How does a small helical protein hold a surface where oily side chains sit among exposed backbone and polar groups? Covering the hydrocarbon is favorable, but any polar group buried along with it gives up water and needs a new partner. That is the problem at this site on bacterial hydroxylamine reductase, where loops run alongside short helices. Every gain, loss and lack of change described here, like every structure, is estimated by computation rather than measured.

Here is the target: MVISKYSLIGAILQTYPEAETCFNDMGMHCMSCHMSPRETLEQACMTHGYQVEELVQKLDAFINGEQ

And here is our starting design, an 84-residue minibinder: PSILDLIEQGIEIVEKNDPRNPMLDTAYTILRMAPMADGRERREMQLELLNFLTAQVIKGKVPSADDRNELKRKIAEIERKMAQ

The predicted pose of the binder on its target:
Amino acid sequence: MVISKYSLIGAILQTYPEAETCFNDMGMHCMSCHMSPRETLEQACMTHGYQVEELVQKLDAFINGEQ
Amino acid sequence: PSILDLIEQGIEIVEKNDPRNPMLDTAYTILRMAPMADGRERREMQLELLNFLTAQVIKGKVPSADDRNELKRKIAEIERKMAQ
């Protein structure tokens, strides 16, 4: 699965529910409560002041098994 | 039909079957942005929309069997075109 700043949170969590851990590890507390499934990764990171590139890399490593 | 035409048709099937889907507005926004994007950005947008469509099939968001089968065919055609 290709992860980018355009990836929809809702679609990621529908396909890989355990990826919620990646959001929590970045300090994005209770991501299912604070991040709307309708948001892209870029939108959510802008709201919370996080770097989307870091989140993309973490999700990519988790989903694609490189780390 | 183009990759974006097929994606649009796929999103319309999801909307018909799940009109309150929280991702629909964002999916349509990405679809409208994609023709204006270049290179890698457009491909990332297309891949995300394909991921969205696939996830709706997997999560049972297309309960009409005829519509679900049509969406699966569109997903396969999008995948085939993106592989070329």

The binder's third helix runs past the target's N-terminal loop and on to target Ala11 and Gln14, while its second helix lies against target Leu8. We compare each variant with the reference, meaning the best design so far.

We begin with T26L/N51V, which is predicted to be strongly deleterious. Binder Thr26, in the second helix, touches target Leu8 and hydrogen-bonds to the backbone of Arg38. Binder Asn51, in the third, touches target Met1 and bonds to the backbone of Val2. Leucine and valine side chains cannot make those bonds, and the variant has no reliable docked position. Lost backbone recognition is a plausible cause, though we cannot apportion it between the swaps.

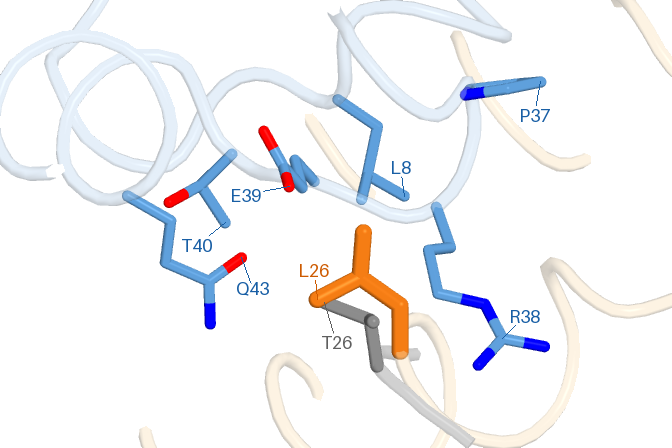
T26L laid onto the reference pose, with the old side chain gray, the new one orange, and target residues, including Leu8 and Arg38, blue. Each close-up shows one of several predicted models, with close polar atoms joined by dashes; a bond that most other predictions lack is treated as absent in the text.

Q56L also comes out as strongly deleterious in the prediction. In the reference, binder Gln56 reaches from the third helix to hydrogen-bond with target Gln14. Leucine has similar bulk but no amide, and the model can no longer place the binder with confidence, which suggests that this polar pairing matters.

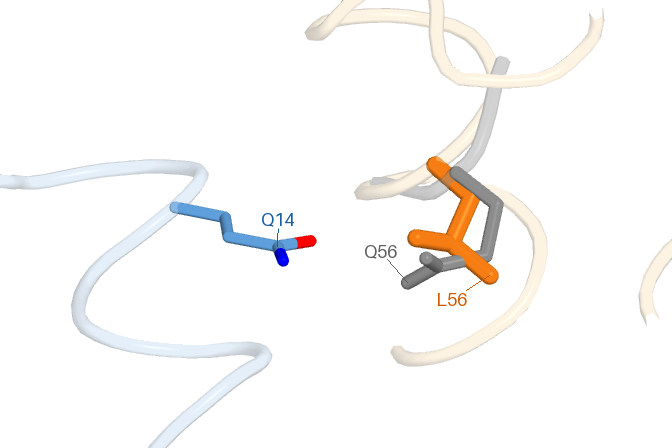
Q56L beside target Gln14.

For E41V, near the start of the third helix, the predicted effect is severely deleterious. Binder Glu41 both rests against target Tyr6 and hydrogen-bonds to it. Valine is short, nonpolar and less comfortable in a helix. Any of these could matter, but there is no trustworthy complex to inspect.

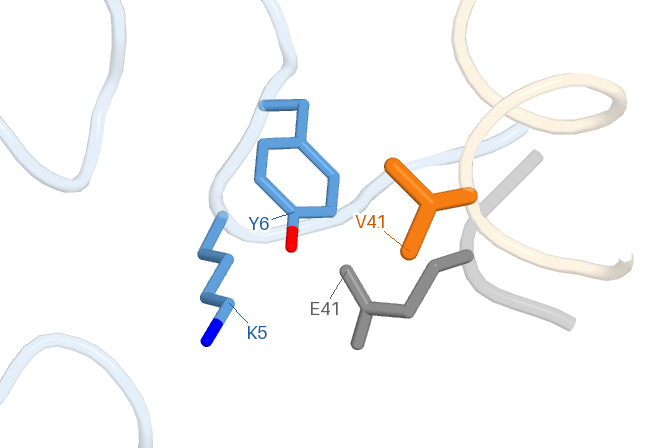
E41V with target Lys5 and Tyr6.

Farther along that helix, A55Y is predicted to be highly deleterious. The methyl group of binder Ala55 sits against target Ala11, implying a close approach between the helices. A tyrosine ring probably cannot fit there, although the variant's placement is too uncertain to show a clash.

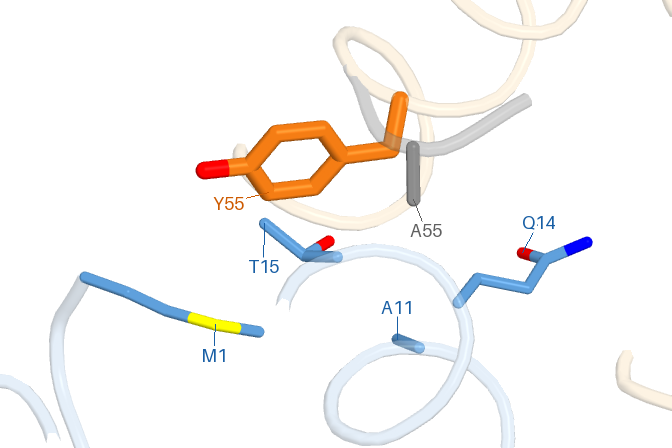
A55Y among target Met1, Ala11, Gln14 and Thr15.

One turn on, K59A is predicted to be strongly beneficial, and it becomes the reference. Binder Lys59 lies against target Gln14, and alanine keeps that contact, so the contacts alone do not explain the gain. Perhaps it helps to shed a flexible, charged chain in favor of a compact residue that suits a helix.

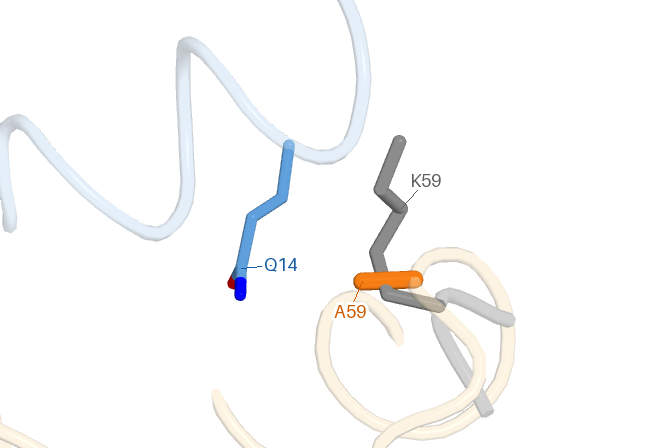
K59A beside target Gln14.

On that background, E41K/E48F has a strongly deleterious predicted effect. In the reference, binder Glu41 now forms a salt bridge with target Lys5 as well as its bond to Tyr6. Binder Glu48, midway along the third helix, lies across target Tyr6, Ser7 and Leu8, bonding to Ser7 and the Leu8 backbone. The variant finds no convincing binding arrangement. Lysine may repel target Lys5, and phenylalanine may crowd the loop, but the pair does not separate these effects.

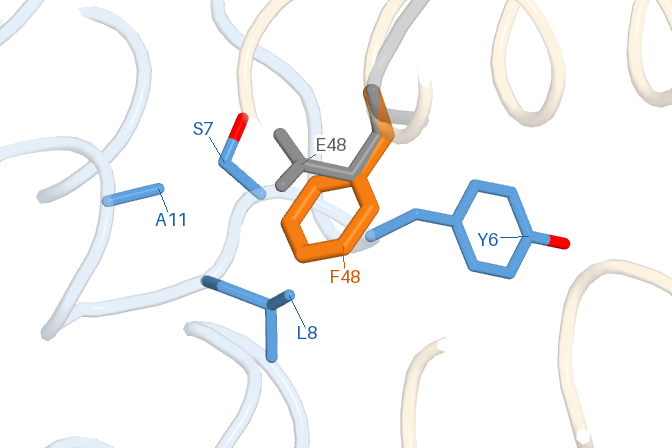
E48F laid onto the reference pose, near target Tyr6, Ser7, Leu8 and Ala11.

L47A is predicted to be beneficial, and we carry it forward. This third-helix position touches target Val2 whether it holds leucine or alanine. A methyl group apparently suffices, though the unchanged partner leaves the improvement unexplained.

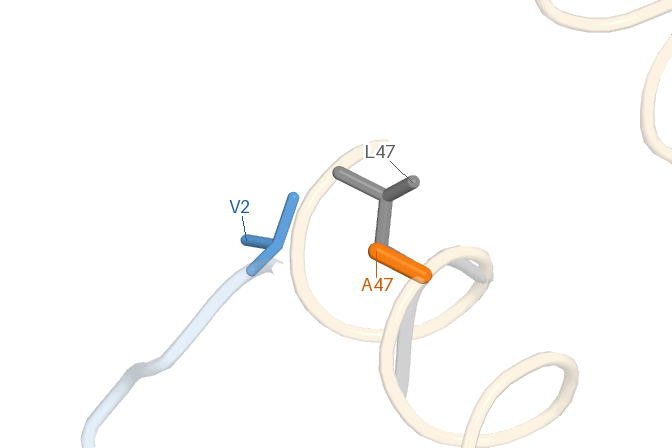
L47A beside target Val2.

The prediction for D38S/E48A is beneficial, so both swaps enter the reference. Binder position 38 lies in a loop and makes no persistent target contact with either side chain. At position 48, alanine still touches target Tyr6 but gives up glutamate's contacts and hydrogen bonds with Ser7 and Leu8. How can a design improve while losing hydrogen bonds? One possibility is that they never repaid the cost of stripping water from a carboxylate. Since neither swap is tested alone, the credit stays with the pair.

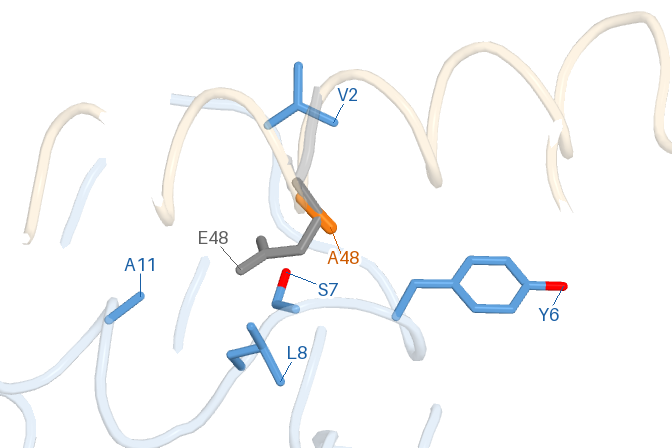
E48A with target Val2, Tyr6, Ser7, Leu8 and Ala11.

L4I is predicted to be neutral, and the reference stands. This exchange of hydrophobic isomers is in the binder's first helix, where neither residue steadily engages the target.

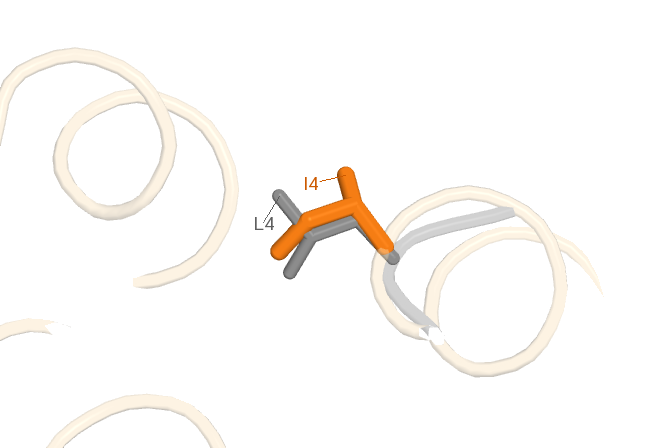
L4I, with no target residue near enough to draw.

With I58S, the predicted effect is again neutral. Binder Ile58, late in the third helix, leans on target Thr15, and serine lets that contact go. The contact therefore seems dispensable, but with no gain, isoleucine stays.

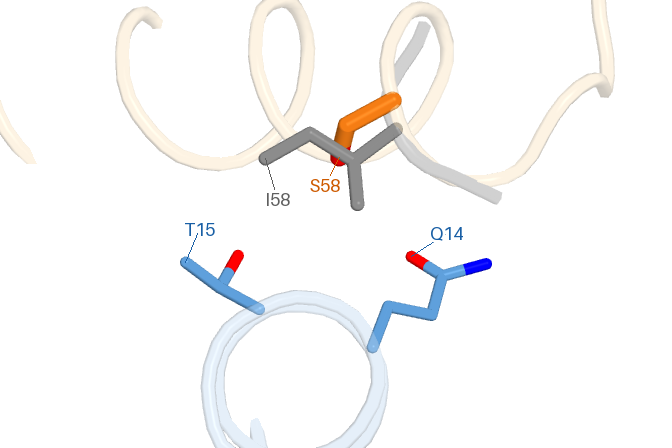
I58S near target Gln14 and Thr15.

The charge reversal E8K is computed to be neutral and is not kept. Neither side chain at this first-helix position has a lasting target partner, which probably explains the indifference to charge.

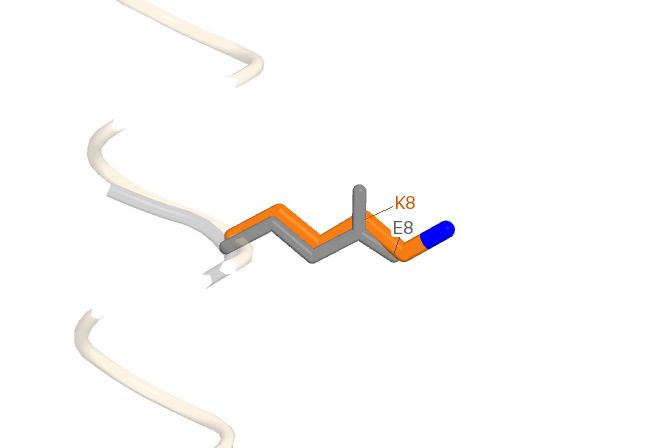
E8K, with no target residue close enough to appear.

In the second helix, M23I makes a neutral swap by prediction. Binder Met23 covers target Leu8, Gly10 and Ala11. Isoleucine keeps Leu8 and Gly10 but loses Ala11, while binder Ile30 gains a contact with target Leu8. The redistributed packing may roughly balance out, and the reference retains methionine.

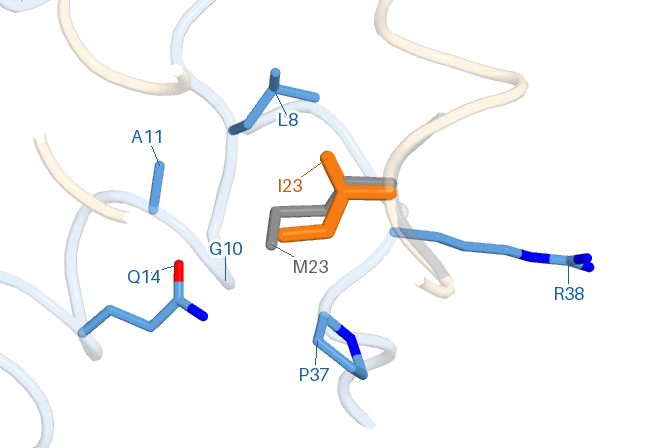
M23I with target residues including Leu8, Gly10 and Ala11.

Returning to the third helix, A55I is predicted to be deleterious. Binder Ala55 now touches both Ala11 and Gln14 of the target. Isoleucine touches them too, but binder Ala59 loses its contact with target Gln14. The branched side chain may be wedging the helices apart, a reading that agrees with the tyrosine result.

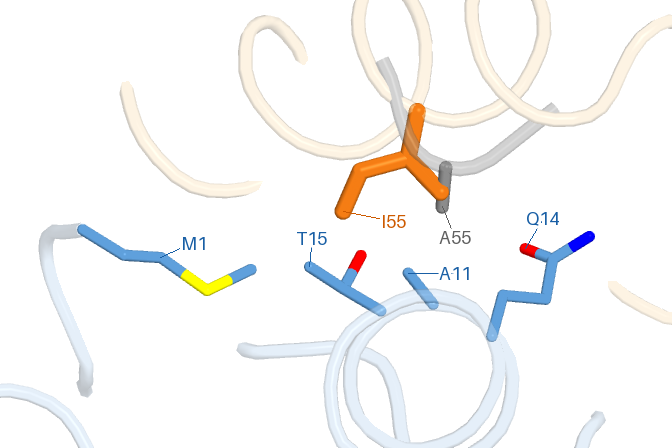
A55I among target Met1, Ala11, Gln14 and Thr15.

E41Y/A55H is predicted to be strongly deleterious. Binder Tyr41 still lies against target Lys5 and Tyr6, but without glutamate's salt bridge or hydrogen bond. Binder His55 keeps target Ala11, loses Gln14, and reaches Met1 and Thr15, hydrogen-bonding to the latter. New contacts clearly do not guarantee a better design. Both lost polar pairing at 41 and added bulk at 55 fit the earlier variants, and either could be responsible.

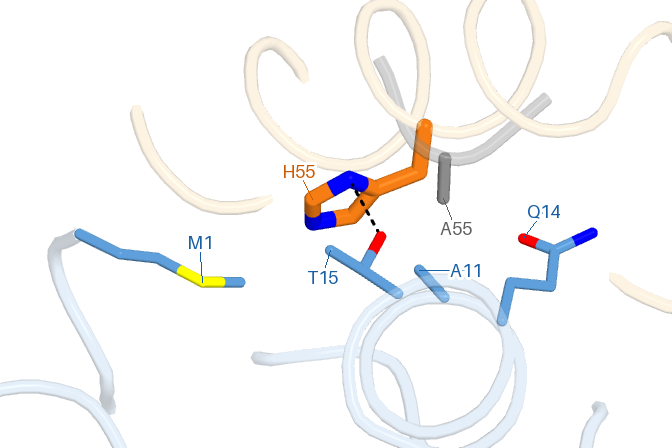
A55H among target Met1, Ala11, Gln14 and Thr15.

For A59S, the prediction is neutral, so alanine remains. Serine preserves the contact with target Gln14 and adds a hydrogen bond to it. That bond may only offset the cost of dehydrating a hydroxyl and serine's weaker preference for helices. Either small residue seems to serve.

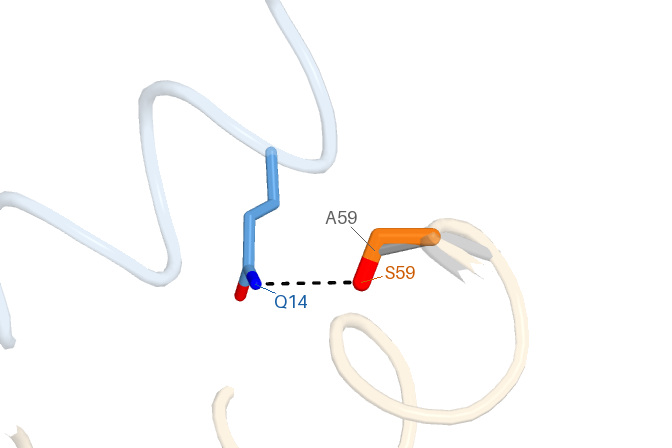
A59S beside target Gln14.

P22N, in the loop before the second helix, is predicted to be neutral as well. In the reference, binder Pro22 only grazes target Arg38, whereas asparagine settles against it. The closer contact brings no evident advantage, and proline stays.

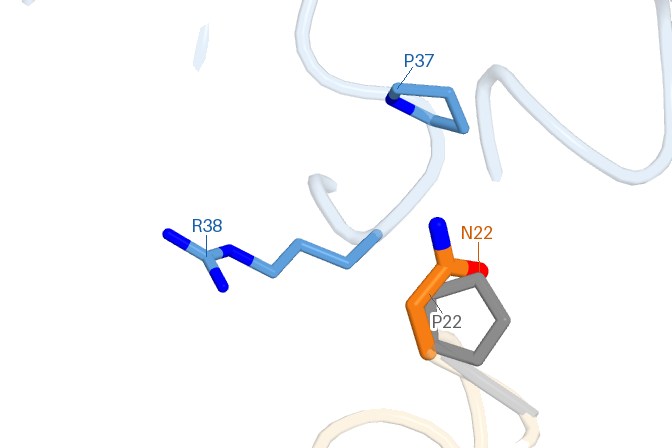
P22N near target Pro37 and Arg38.

E44D has a neutral predicted effect and is left behind. Glutamate and aspartate at this third-helix position both contact target Ser4 and Tyr6, so the shorter acid apparently reaches far enough.

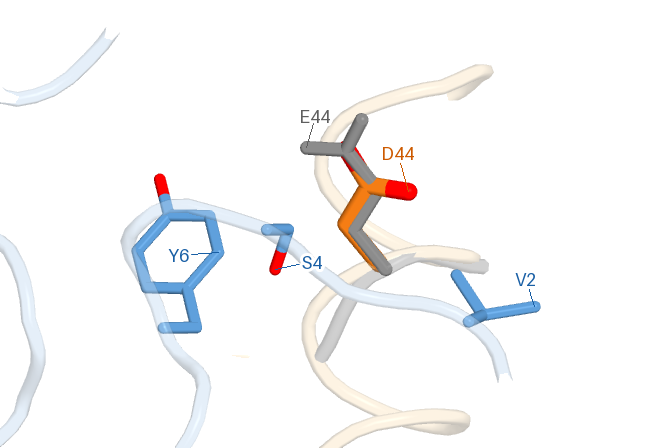
E44D with target Val2, Ser4 and Tyr6.

The best design overall is therefore D38S/L47A/E48A/K59A. Together these swaps are predicted to be strongly beneficial relative to the start, and the interface is modelled with confidence.

Its sequence is: PSILDLIEQGIEIVEKNDPRNPMLDTAYTILRMAPMASGRERREMQAALLNFLTAQVIAGKVPSADDRNELKRKIAEIERKMAQ

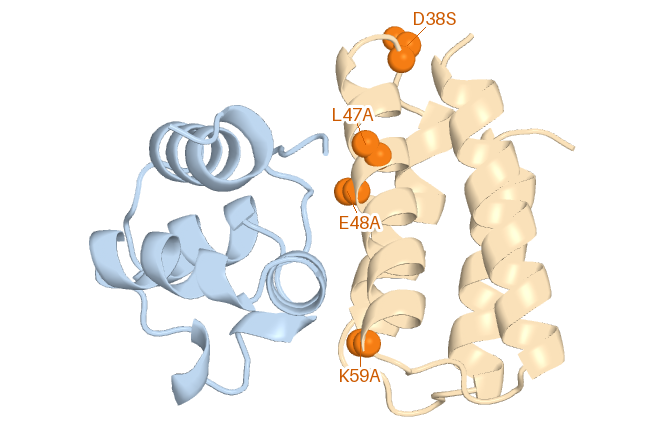
The final complex, with the target pale blue, the binder pale orange, and side chains that differ from the start as orange spheres.

So what does this target want from a binder? The predictions favor well-placed polar partners: glutamate at binder position 41 for target Lys5 and Tyr6, and glutamine at 56 for target Gln14. They also favor keeping binder Thr26 and Asn51, which bond to the target's backbone, although these are tested only together. Binder Met23 and Phe52 cover target Leu8, and binder Met45 meets target Tyr6. Of these hydrophobic positions, only 23 is varied, and it accepts isoleucine.

Elsewhere along the binder's third helix, the predictions favor small side chains: alanine at 47 and 55, alanine or serine at 59, and alanine at 48 in company with serine at loop position 38. Positions 22, 44 and 58 tolerate the alternatives tried. What they disfavor is trading the polar anchors for hydrocarbon, or adding bulk at 55, where the binder's helix passes close to the target's.